Designing a nanobody against a glutaredoxin domain-containing protein

The target is a eukaryotic glutaredoxin domain-containing protein, possibly just one domain of it: MSTFFRRLFYTTTPAMSEAAKQKAQKLIDENAVMVFSKSYCPYCTATKTKLKGMGAKYNVLELDQIDDGSAIQDALEKITGQRSVPNIFIGQKHIGGNSDFQALDNSESLIKAAGAL

The starting nanobody, numbered sequentially rather than by an antibody scheme, is: QVQLQESGGGVVGPGGSLRLACAFSGRTSSINVIAWFRQTPGEERDFVAAIAWSGGLTSYGDFVEGRFTITRDNAKNTVNLQMNFLKPEDTADYYCAADPGDGSGRLLTYWGQGTQVTVSS

All structures and outcomes here are computed predictions, untested by experiment.

The first design makes L57→I and R106→Y in the binder. L57 rests on the target's P42, Y43 and A46, while R106 hydrogen-bonds to its D64 backbone. Is this a gain, a loss or neutral for binding? A predicted loss, so the start remains the running best. I57 lets go of A46, and Y106 trades the hydrogen bond for contact with target L8. Either could be the cost.

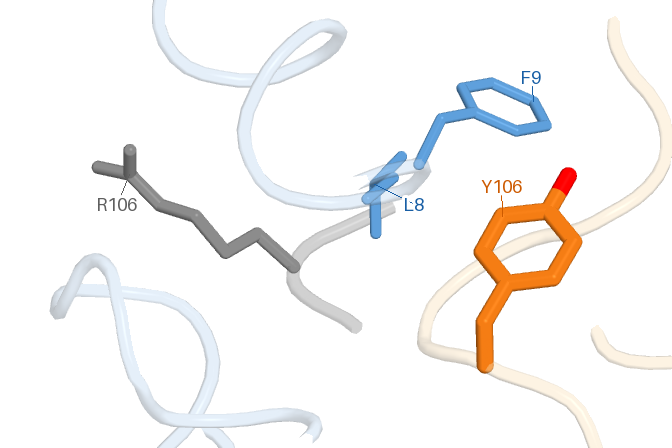
R106→Y near target L8 and F9, with the old binder overlaid on the new pose, the old side chain gray, the new orange and the target blue. Each close-up shows one of several predicted models, with close polar atoms joined by dashes; the text counts only contacts that most of the models share.

Next come S59→F and L107→V. The serine touches target T45, and the leucine target T3 and R7. Would this design bind better or worse than the running best? Far worse, by prediction. It finds no reliable placement on the target; perhaps phenylalanine is too bulky beside T45, though the valine may contribute.

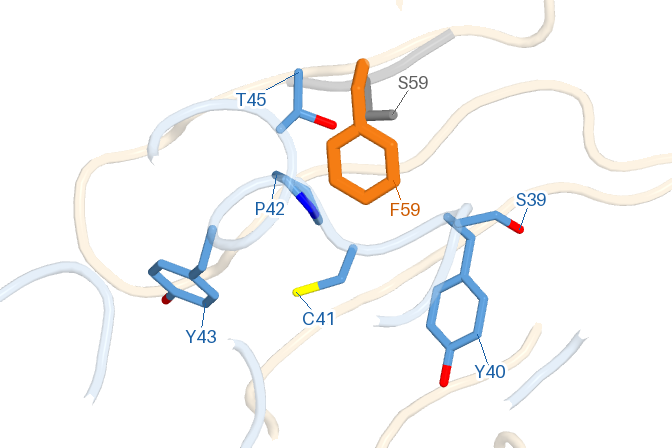
S59→F overlaid on the earlier pose, near target Y40, P42 and T45.

Now take N32→Y, D99→E and L107→F. N32 hydrogen-bonds to target Y43, D99 does so to target Y40, and L107 meets the target's T3 and R7. Does binding get worse or better? Better, most likely, and this becomes the running best. Y32 lies against Y43 without the hydrogen bond. E99 keeps its bond and adds a salt bridge to target K38, plausibly through its longer reach. F107 settles against target K38, L63 and D64, and the binder's S104 picks up target R83. The substitutions share the credit.

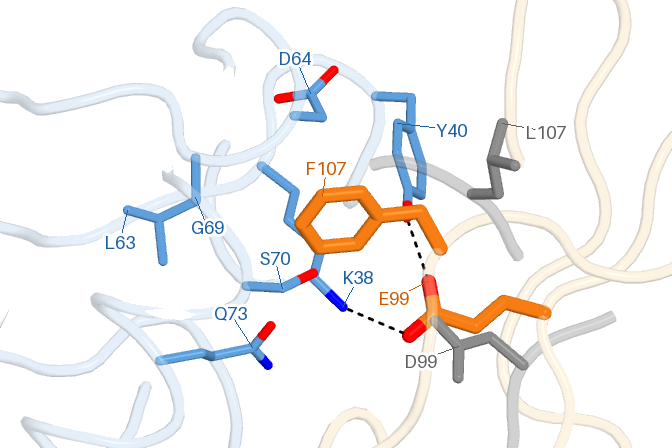
L107→F and D99→E, with target K38, Y40, L63 and D64.

On that background come V33→L and I34→M. V33 touches target P42, while I34 makes no lasting contact. Would you keep them or drop them? Keep them; predicted binding improves, giving a new running best. L33 shifts onto target Y40, whose ring may suit the longer hydrophobic side chain. M34 stays off the target, though it could help indirectly.

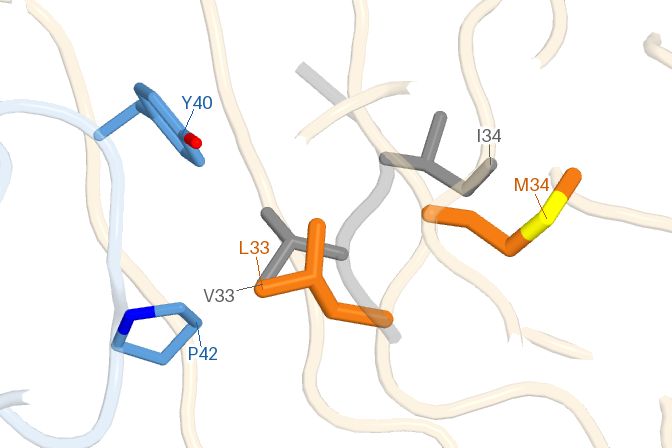
V33→L and I34→M, with target Y40 and P42.

The next design makes R106→Y and F107→G. By now R106 only grazes target F9, while F107 lies against target K38, Y40 and Q73. Gain, loss or neutral? A predicted gain, and both join the running best. Y106 leans on target R83, and the binder's G105 backbone hydrogen-bonds to it, though G107 makes little contact. Glycine may let the loop bring the ring to the arginine, a favorable partner. R106→Y was also in the first design, so its value may depend on its neighbors.

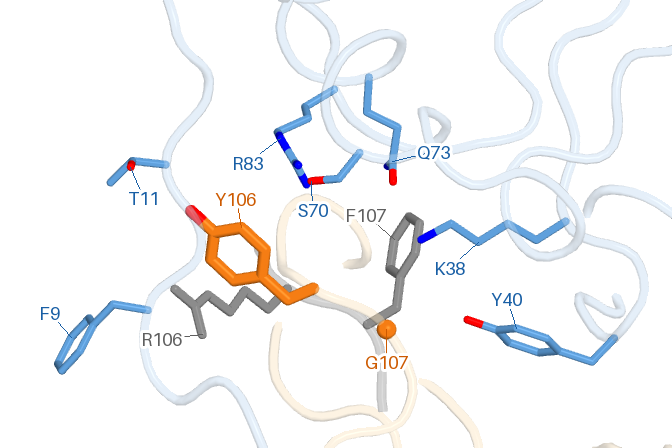
F107→G and R106→Y, with target K38, Y40, Q73 and R83.

Consider L57→S, Y106→R and L108→P. L57 covers the target's P42, Y43 and A46, Y106 its R83, and L108 its Y40. Is this worth ordering over the running best? No; predicted binding drops. S57 retains only P42, and although P108 still meets Y40, the binder's E99 loses its bond there. R106 makes new hydrogen bonds but sits close to R83, so charge repulsion may add to the lost hydrophobic cover.

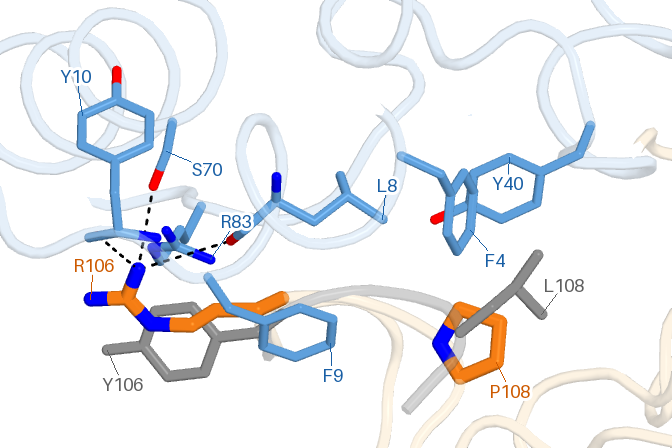
Y106→R and L108→P, with target F9, Y10, Y40, S70 and R83.

L33→K and L108→Y each replace a leucine touching target Y40. Which way does binding move? Most likely sharply down. The model cannot settle on a bound arrangement. A charge at 33 or a bulky ring at 108 could upset the hydrophobic surroundings of Y40.

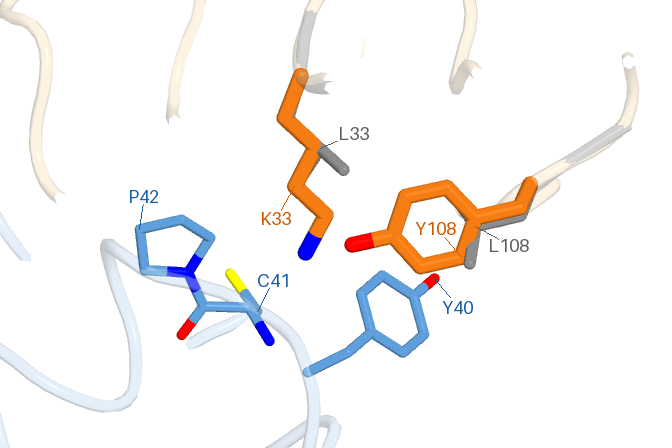
L33→K and L108→Y overlaid on the earlier pose, near target Y40, C41 and P42.

Now pair G107→L with L108→Y. The glycine brushes target K38 and Y40, and the leucine rests on Y40. Keep or drop? Drop it; predicted binding suffers badly. Y108 still meets Y40 and L107 adds little, while the binder's E99 loses Y40 and its G105 and Y106 lose target R83. The larger side chains seem to displace the CDR3 loop.

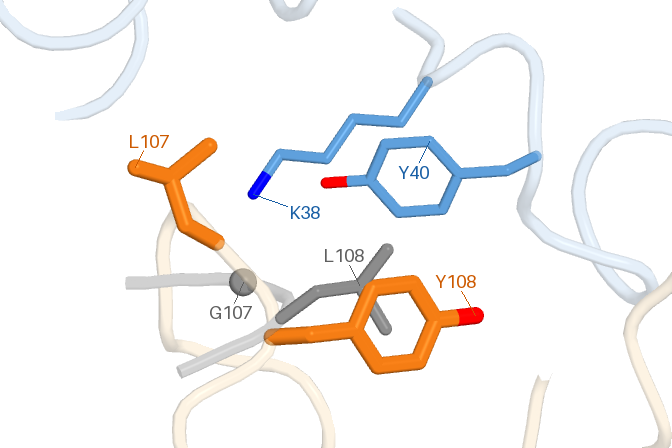
G107→L and L108→Y, with target K38 and Y40.

Another design makes L57→Y and T109→F. L57 spans target P42, Y43 and A46, and T109 has no regular partner on the target. How would you label it? As a predicted loss. Y57 touches the same residues and F109 remains out of contact, so the contacts leave the decline unexplained.

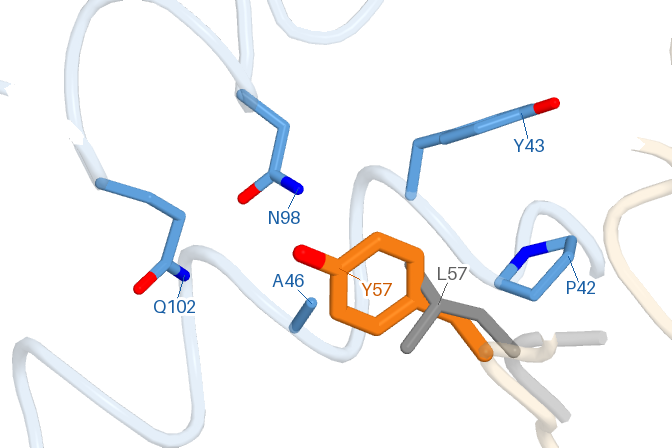
L57→Y, with target P42, Y43 and A46.

Take L57→I, G103→S and L108→R together. L57 sits on the target's P42, Y43 and A46, G103 skims its S84 and V85, and L108 meets its Y40. Better or worse than the running best? Predicted binding drops steeply, and no dependable complex emerges. The first design stayed in place with I57, which points tentatively to the CDR3 substitutions.

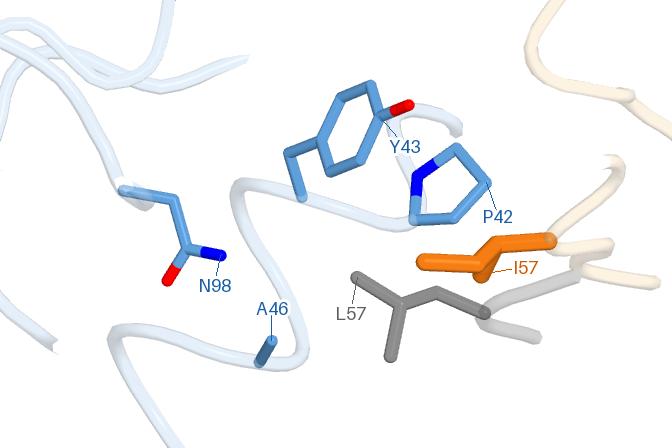
L57→I, with target P42, Y43 and A46.

G103→S and L108→R, at the positions beside target S84 and Y40, now come with G55→S, whose glycine makes no persistent contact. Does binding get worse or better? Much worse, most likely, again without a trustworthy pose. The shared pair is the natural suspect: serine may constrain the loop, or arginine may be repelled by target K38 near Y40. Their effects cannot be separated.

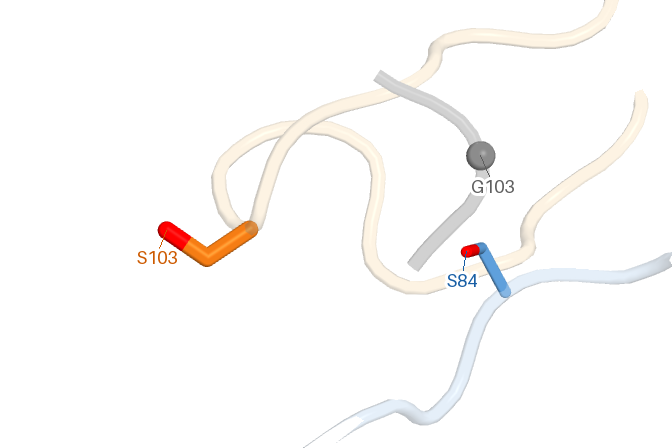
G103→S overlaid on the earlier pose, near target S84.

L57→S and L108→S replace the leucines on the target's P42, Y43 and A46 patch and on its Y40. Would you keep this design? Drop it; predicted binding falls a long way, and its position on the target is uncertain. Small polar serines probably leave both patches poorly covered. S57 held a pose alongside P108, so hydrophobic contact at 108 may matter.

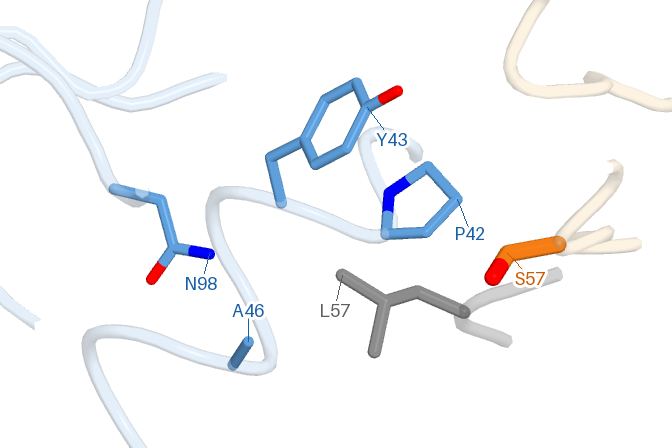
L57→S, with target P42, Y43 and A46.

Next are S59→L and Y110→P. S59 hydrogen-bonds to the backbone of target Y40 and touches target T45, while Y110 has no steady contact. Gain, loss or neutral? A loss, in the model. L59 meets target Y40, P42 and T45 but cannot make the side-chain hydrogen bond, and the binder's F37 loses Y40. Extra bulk may shift the interface, and proline may distort CDR3.

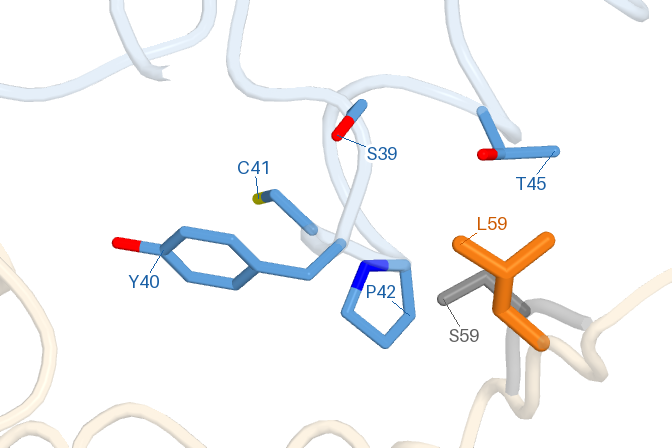
S59→L, with target Y40, P42 and T45.

What about S59→N with G105→D? S59 bonds to the target's Y40 backbone, and the G105 backbone to its R83. Would you expect better or worse binding? Worse, the prediction says. D105 keeps its bond, and N59 bonds to target S39, Y40 and T45, yet the binder's F37 again loses Y40. The added hydrogen bonds may not make up for that packing, or the aspartate may carry its own cost.

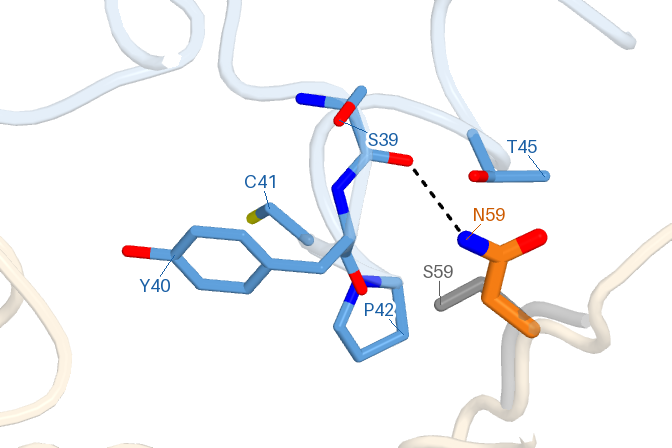
S59→N, with target S39, Y40 and T45.

A50→F and Y110→D replace an alanine against target P42 and a tyrosine without lasting target contact. Where does binding go? Far down, most likely, with no convincing bound pose. A ring may not fit where a methyl group meets P42, although the aspartate could also be responsible.

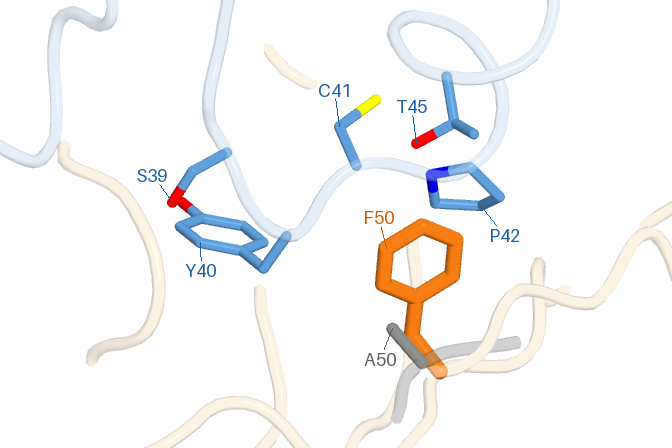
A50→F, with target Y40, C41 and P42.

Now combine L33→I, L57→G and S59→L. L33 touches the target's Y40, L57 its P42, Y43 and A46, and S59 its Y40 backbone and T45. Keep or drop? Drop it; binding is expected to suffer. I33 spreads across target Y40 to Y43, but G57 scarcely reaches P42 and L59 forfeits the hydrogen bond. The binder's F37 and Y106 also lose target Y40 and R83, and these losses probably outweigh the wider contact.

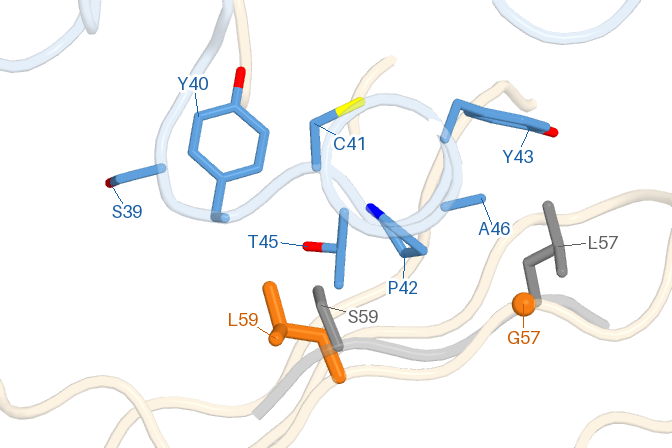
S59→L and L57→G, with target Y40, P42, Y43, T45 and A46.

Consider I51→W, G105→D and G107→K. I51 grazes the target's P42, the G105 backbone bonds to its R83, and G107 brushes its K38 and Y40. Is this a gain, a loss or neutral? A predicted loss. W51 and K107 hardly engage the target, D105 switches its backbone bond to K38, and the binder's Y106 leaves R83. The glycines may be what lets the loop hold that arginine.

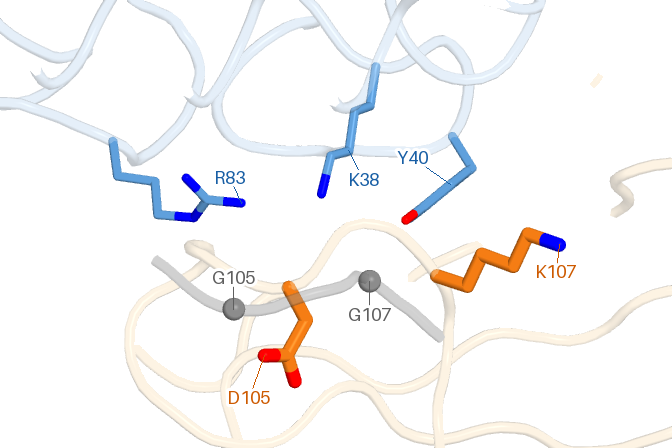
G105→D and G107→K, with target K38, Y40 and R83.

The best design overall carries N32→Y, V33→L, I34→M, D99→E, R106→Y and L107→G. It has a confidently modelled interface and is predicted to bind far better than the start: QVQLQESGGGVVGPGGSLRLACAFSGRTSSIYLMAWFRQTPGEERDFVAAIAWSGGLTSYGDFVEGRFTITRDNAKNTVNLQMNFLKPEDTADYYCAAEPGDGSGYGLTYWGQGTQVTVSS

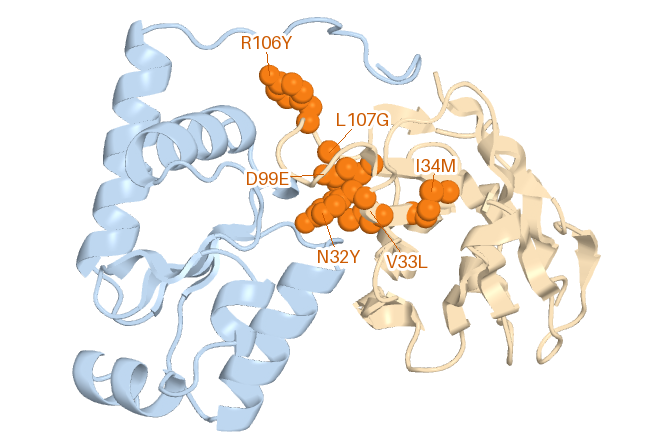
The final complex, with the target pale blue, the binder pale orange and side chains that differ from the start as orange spheres.

The predictions favor a binder that surrounds target Y40 with hydrophobic side chains, here L33, L108 and the framework's F37 and F47, while E99 hydrogen-bonds to it and a small polar S59 bonds to its backbone. Along the target helix bearing P42, Y43 and A46, they favor small residues at binder positions 50 and 52, leucine at 57 and tyrosine at 32. Target R83 is best met by the ring of Y106 and the backbone of S104 and G105, in a loop with glycines at 103, 105 and 107. The framework's R45 and W111 also touch target F4.

Since substitutions always came in groups, what to avoid is an inference: charge at binder positions 33 and 108, bulk at 50 and 59, shrinking 57, replacing L108, and adding side chains to the CDR3 glycines. Extra contacts do not appear to pay when they loosen the hold on target Y40 or R83.